Side-chain preferences of a minibinder for an Actinomycetes NUDIX hydrolase

The target is a NUDIX hydrolase from Actinomycetes: MTPHLRPSVRAIVLDENDRILLCRFDFPHPVVPEQSKAVWAAPGGGVEPGEDRLTALRRELREETGLAIVAEPPHVWHQEVVAADVAPGFDGVINDYFLVRTNHFQPRGELTDDQLAAENLAAFRWWQLSEIAAHRGPELFSPRDLTTPLTALLTVGTPDQPVQLGL

The starting binder is: PVYSPRQVMEGRMEITIIAVAFVRDVIRDDDSLSEEEKEKKLKKLRQFPGNFKKEMEQTQAEIEEAEKQ

In silico complex, binder last:
Amino acid sequence: MTPHLRPSVRAIVLDENDRILLCRFDFPHPVVPEQSKAVWAAPGGGVEPGEDRLTALRRELREETGLAIVAEPPHVWHQEVVAADVAPGFDGVINDYFLVRTNHFQPRGELTDDQLAAENLAAFRWWQLSEIAAHRGPELFSPRDLTTPLTALLTVGTPDQPVQLGL
Amino acid sequence: PVYSPRQVMEGRMEITIIAVAFVRDVIRDDDSLSEEEKEKKLKKLRQFPGNFKKEMEQTQAEIEEAEKQ
């Protein structure tokens, strides 16, 4: 049986000092008592029916952060996340990540604070790679081992083909 | 550009899927846990989506009712 995966696009937004912009998404309850109620993830979201990935990425960035992108950003990472029997209609998510370099800014998109909260987007934060690597809090990062592919991106540069990530 | 309960539901589903998958992997990969301890934790994790799934089914029914006007 082939899993039904929801396609999503994410932007690896880096400022001039190589800080990455992440969104904190909260859930109403902990998944397991020892685990965080939050995930730090790149801004982005689902690709709508009839929408291509670049259109979806532009829409999500504008809505969530206010960032406008003109050029087509490089596709740098691909990630499949499978968790059957969690949500109706989907067995998982495909996350495709695109590199967007920009000057530092304060995220302020088209969605109001109430609309962001309704989507469980509780905060934005610019992270240095070293801060992510040293993080000991209960929150999860998506991808789970964000530091490894991010280090490669910063030291080696844009890959010839999207890197296939684990969780 | 109209905010909708369907978009909110779909975003919550996506984040929940990611969280469950990550926690599952953390449990499976934890060499400090015995197989019995892993199974206890995995069983508890499997129970979480059942509660979430019921909540989402109720939300989906409310959305469908609202769309009828």

All structures and binding outcomes described here are computed, not measured.

The first candidate, A21->F in the binder's first helix, scores far below the starting design. A21 rests against target L167, and the phenylalanine variant cannot be placed reliably on the target. The ring probably needs more room than this site offers, and the start remains the parent sequence.

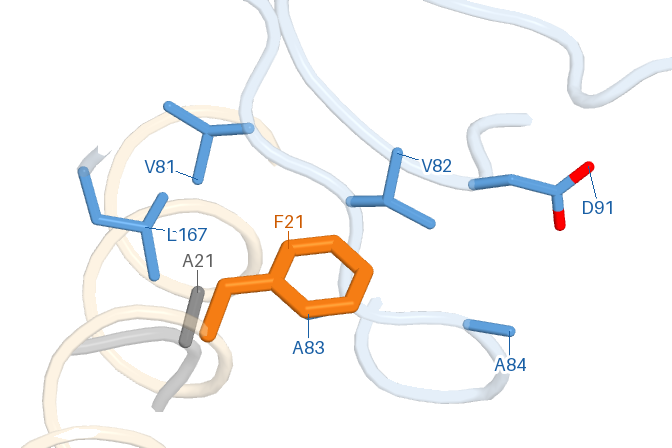
A21->F laid onto the earlier design's pose near target V81, A83 and L167, with the old side chain gray, the new one orange and target residues blue. These views use one predicted model apiece and draw its polar contacts as dashes; the description keeps to bonds found in a majority of the models.

M13->F + D25->M, both in the first helix, ranks lower than the parent sequence. M13 ordinarily meets target loop residues A87 and P88, while D25 touches target L167. The candidate's binding mode is uncertain, and neither mutation can be blamed alone.

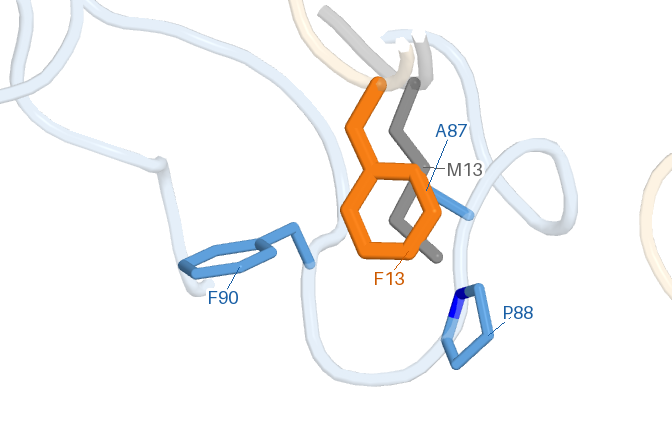
M13->F beside target A87, P88 and F90.

R12->L, in the same helix, is predicted to be very harmful. R12 only grazes target P28 and N120, and the leucine variant has no dependable placement, so the contacts do not explain the size of the loss.

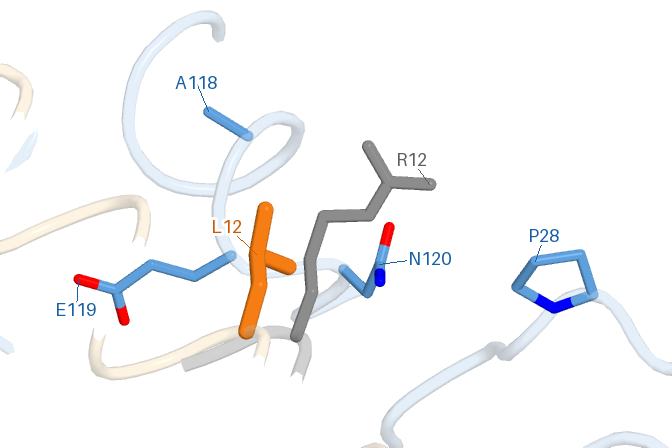
R12->L with target P28, A118, E119 and N120.

A21->G ranks far lower than the parent sequence. It removes the methyl group that meets target L167, and the modelled complex becomes uncertain. Glycine may both leave a gap and loosen the helix. Taken with the phenylalanine result, this suggests a site sized for alanine.

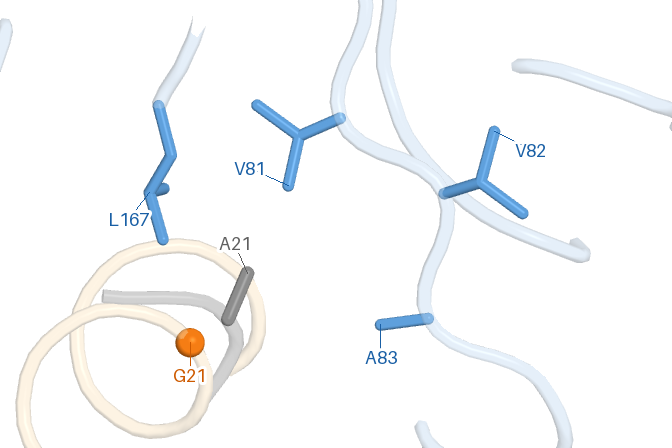
A21->G near target V81, V82, A83 and L167.

In the second helix, L45->I + K53->L is predicted to bind worse. L45 lies against target loop residues V31 and V32, while K53 just brushes target D85 and V86. Isoleucine's branching may fit less well, but the new contacts are unresolved and the two effects cannot be separated.

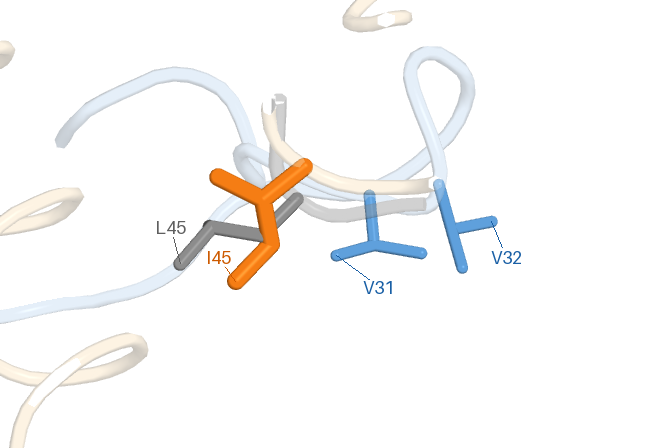
L45->I beside target V31 and V32.

R6->W, early in the binder's first helix, scores below the parent sequence. This arginine has no lasting contact with the target and the variant has no reliable placement, so the contacts offer no explanation.

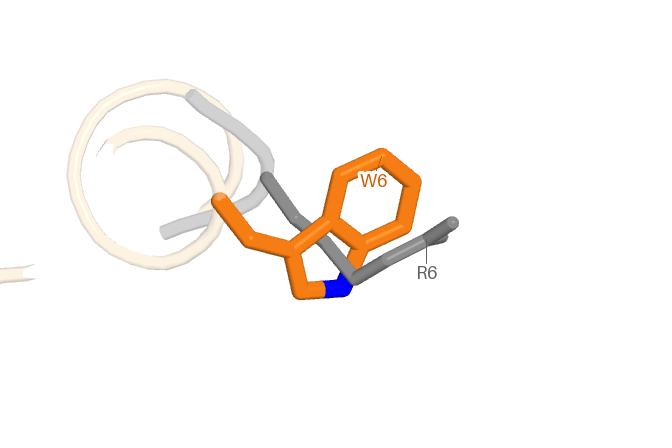
R6->W on the binder, with no target residue close enough to be drawn.

F22->L, in the first helix, is predicted to bind far better. Phenylalanine sits against target L140, F141, S142, R144 and L167, whereas leucine nestles among V39, L140, S142 and R144. Further along, binder V8 gains contact with target E119, and binder R12 with target A118 and E119. A smaller, still hydrophobic side chain may let the whole helix settle more closely. This candidate becomes the parent sequence.

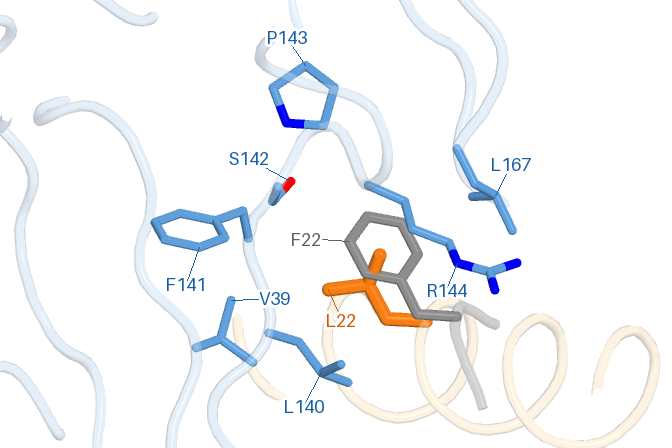
F22->L among target V39, L140, F141, S142, R144 and L167.

Y3->T + E14->Y, in the N-terminal loop and first helix, is predicted to be harmless but no better, and is not kept. Position 3 leaves target Q115 and only skims L111 and E119. E14 gives up a salt bridge to target R10 and hydrogen bonds to S8 and the G46 backbone, while tyrosine spreads across target R6, S8, G46, F90 and V93. Added packing may offset the lost polar bonds.

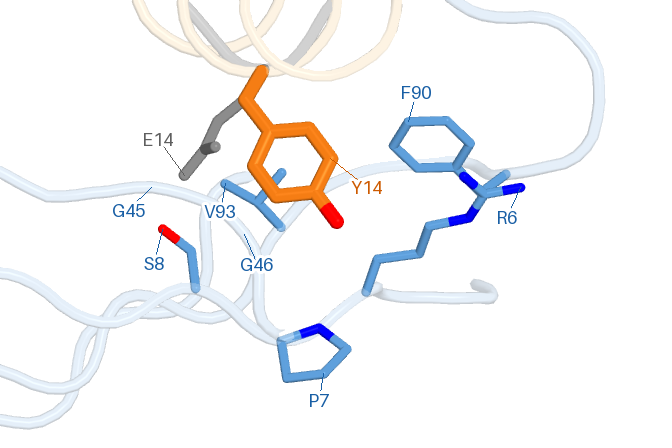
E14->Y with target R6, S8, G46, F90 and V93.

Y3->R + D25->S ranks higher than the parent sequence. Where tyrosine leans on target Q115, arginine reaches L111 and forms salt bridges with E60, E63, E64 and E119. This acidic cluster plausibly outweighs repulsion from nearby target R59. At position 25, serine trades aspartate's salt bridge to target R144, and its packing against R144 and L167, for a side-chain hydrogen bond to R144, while the backbone hydrogen bond stays. The new charge pairing is a tempting explanation, but neither mutation is tested alone. Both are carried into the new parent sequence.

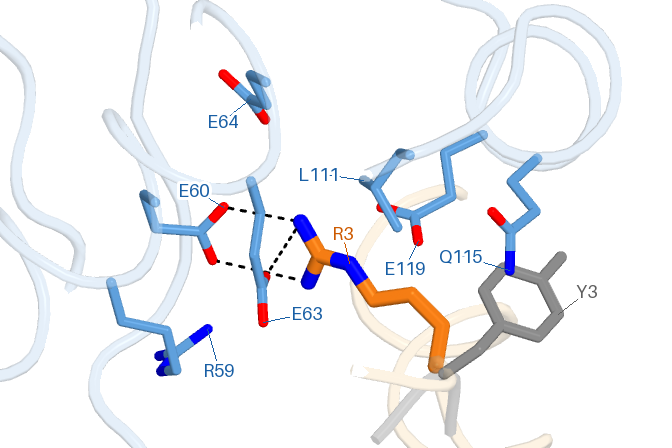
Y3->R with target R59, E60, E63, E64, L111, Q115 and E119.

A21->I + L22->M scores far below this parent sequence. Isoleucine adds target A83 and V86 to the L167 contact, and methionine touches the same residues as leucine. Elsewhere, binder M13 loses target A87 and P88, and binder E14 loses its hydrogen bond to the target G46 backbone. Extra bulk may shift the helix, consistent with a tight site at 21, though methionine could contribute.

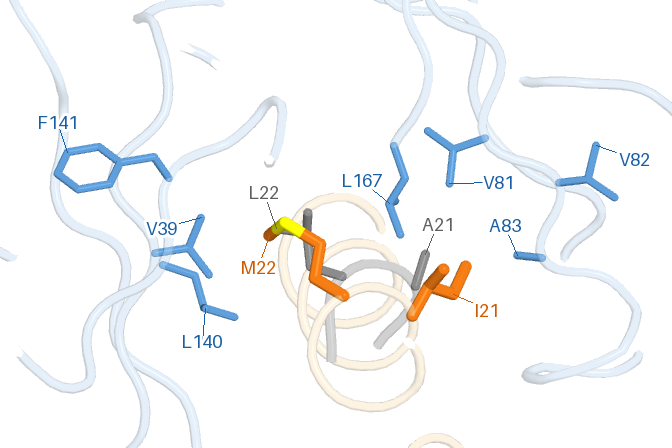
A21->I + L22->M near target V39, A83, L140 and L167.

V23->K + K53->G, one mutation in each helix, is predicted to be harmful. V23 makes hydrophobic contact with target V31 and V32, whereas lysine turns to target K37 and hydrogen bonds to the Q35 backbone. K53 now lies along target V86, A87 and P88, and glycine keeps only a faint touch on V86. Lost packing at either target loop could account for the drop.

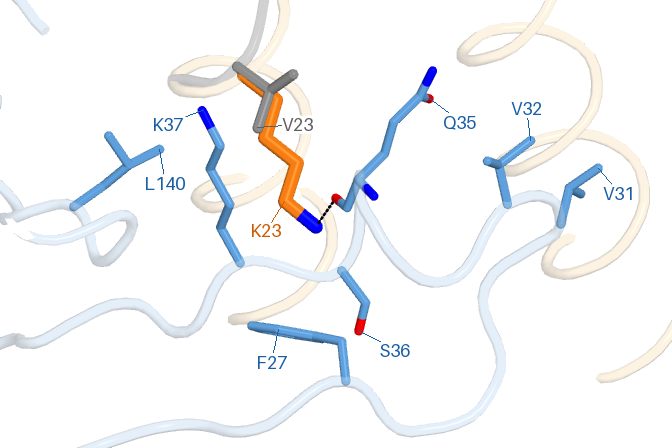
V23->K beside target V31, V32, Q35 and K37.

V2->L + S25->N ranks about level with the parent sequence, which is retained. Either residue at loop position 2 scarcely reaches target Q115. Asparagine preserves serine's hydrogen bonds to target R144 and adds packing against R144 and L167, suggesting that either small polar residue suits this spot.

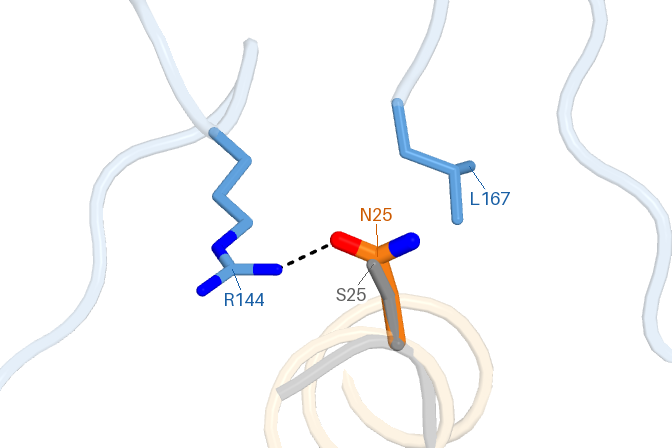
S25->N with target R144 and L167.

M13->L + I15->L, in the first helix, is predicted to bind far worse. Leucine at 13 keeps target A87 and F90 but loses P88, while position 15 still meets target F25 and F27. Binder T16, K41 and K44 also lose their contacts with target V86, E34 and P33, respectively. Side-chain shape seems to matter beyond hydrophobicity, though it is unclear at which position.

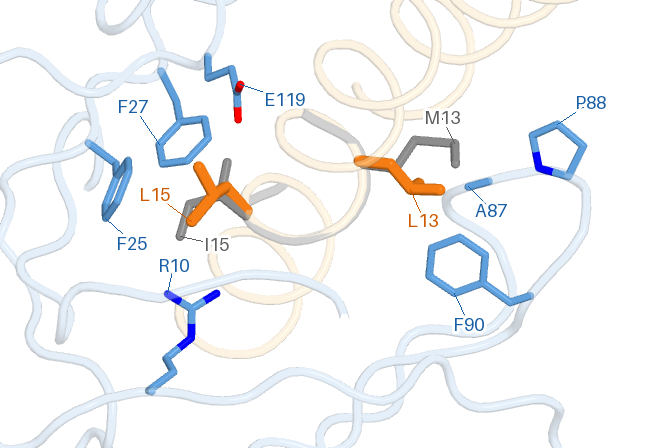
M13->L + I15->L with target F25, F27, A87, P88 and F90.

M13->F + D29->Y, also in the first helix, ranks lower. Phenylalanine retains methionine's contacts with target A87, P88 and F90. Tyrosine abandons D29's salt bridge to target R144 without finding another partner, and binder S25 loses its hydrogen bonds to that arginine. The weaker hold on R144 is a plausible cause, but both candidates containing M13->F fall behind, so it may share the blame.

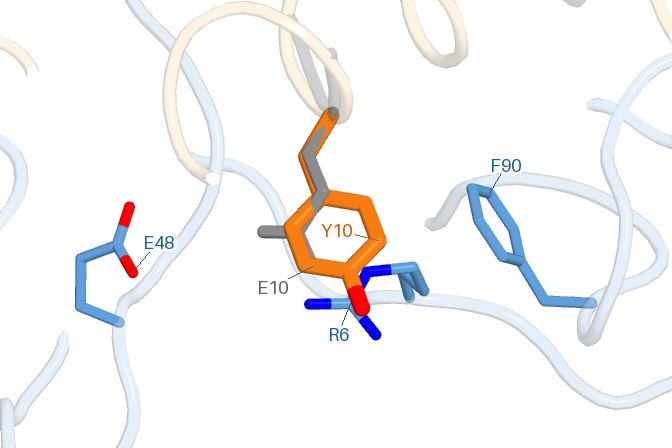
E10->Y near target R6, E48 and F90.



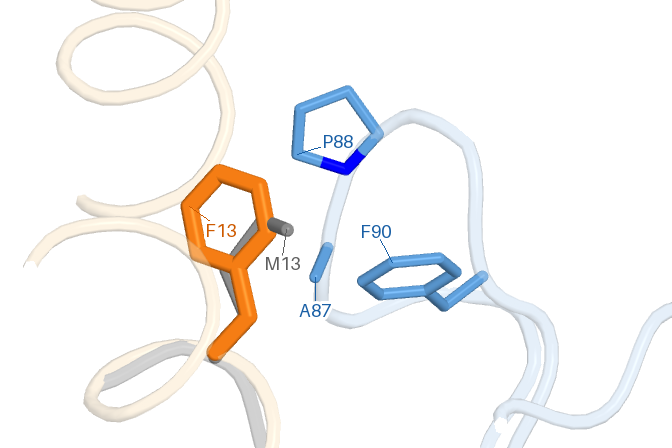
M13->F next to target A87, P88 and F90.

E10->N alone leaves the ranking essentially unchanged, as does the paired candidate E10->Y + D30->N, and neither is kept. E10, in the first helix, forms a salt bridge with target R6 but also sits near the negative charge of target E48. Both replacements stay against R6, with tyrosine also reaching target F90, while binder loop position 30 has no lasting contact either way. Removing the charge at 10 may cancel an attraction and a repulsion together.

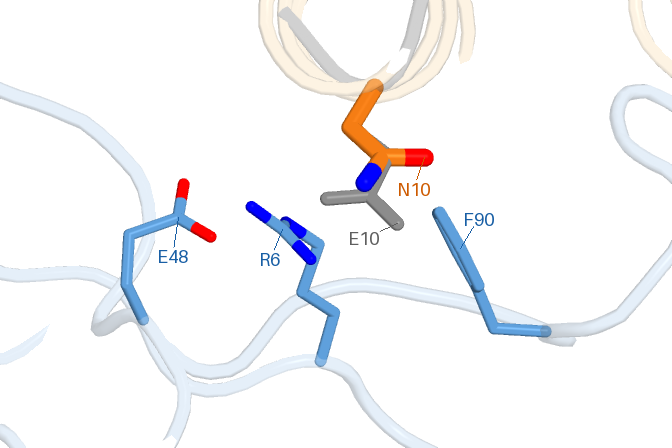
E10->N near target R6, E48 and F90.

K44->Y, in the second helix, is predicted to be harmless, with no gain to carry forward. Lysine and tyrosine both rest against target P33, which apparently accepts either an aliphatic chain or a ring.

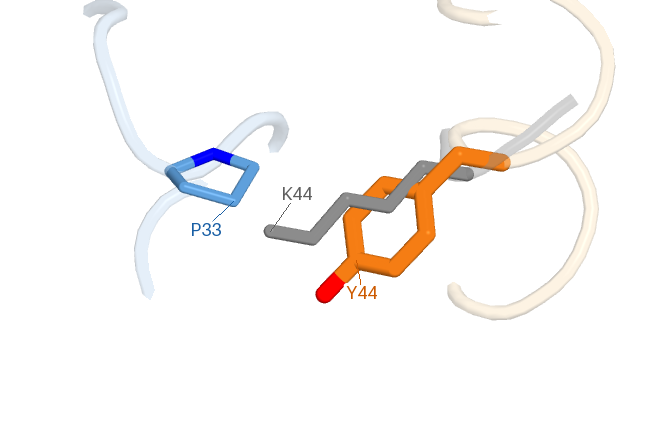
K44->Y beside target P33.

The best design carries Y3->R + F22->L + D25->S, ranks far higher than the start and has a confidently predicted interface: PVRSPRQVMEGRMEITIIAVALVRSVIRDDDSLSEEEKEKKLKKLRQFPGNFKKEMEQTQAEIEEAEKQ

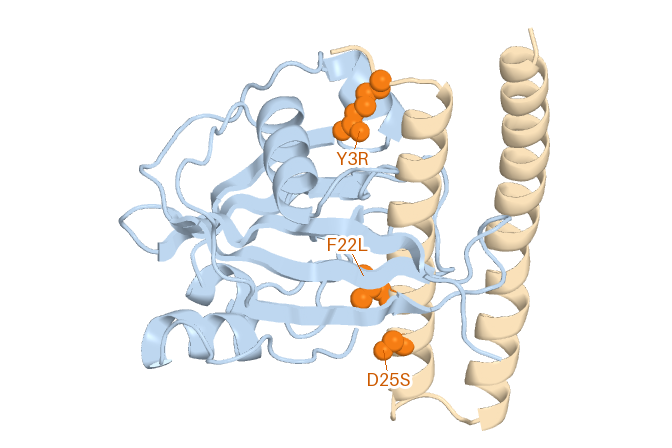
The final complex, with the target pale blue, the binder pale orange and the side chains of Y3->R + F22->L + D25->S as orange spheres.

The predictions favor a first helix with closely fitted hydrophobic side chains. The clearest preferences are leucine at 22, facing target V39 and L140, and alanine at 21, against target L167. They also favor keeping M13 by target A87, P88 and F90, I15 by target F25 and F27, and V23 by target V31 and V32, supported by L45 and K53 from the second helix, although that evidence comes from paired mutations.

Around this core, the favored design puts arginine at 3 into the target's glutamate cluster, and a small polar residue at 25 and aspartate at 29 beside target R144. Binder positions 2, 10, 14, 30 and 44 appear to tolerate the substitutions tried. The predictions argue against glycine or bulk at 21, phenylalanine at 22, and hydrophobic replacements for binder R6 and R12, however little those arginines seem to touch the target.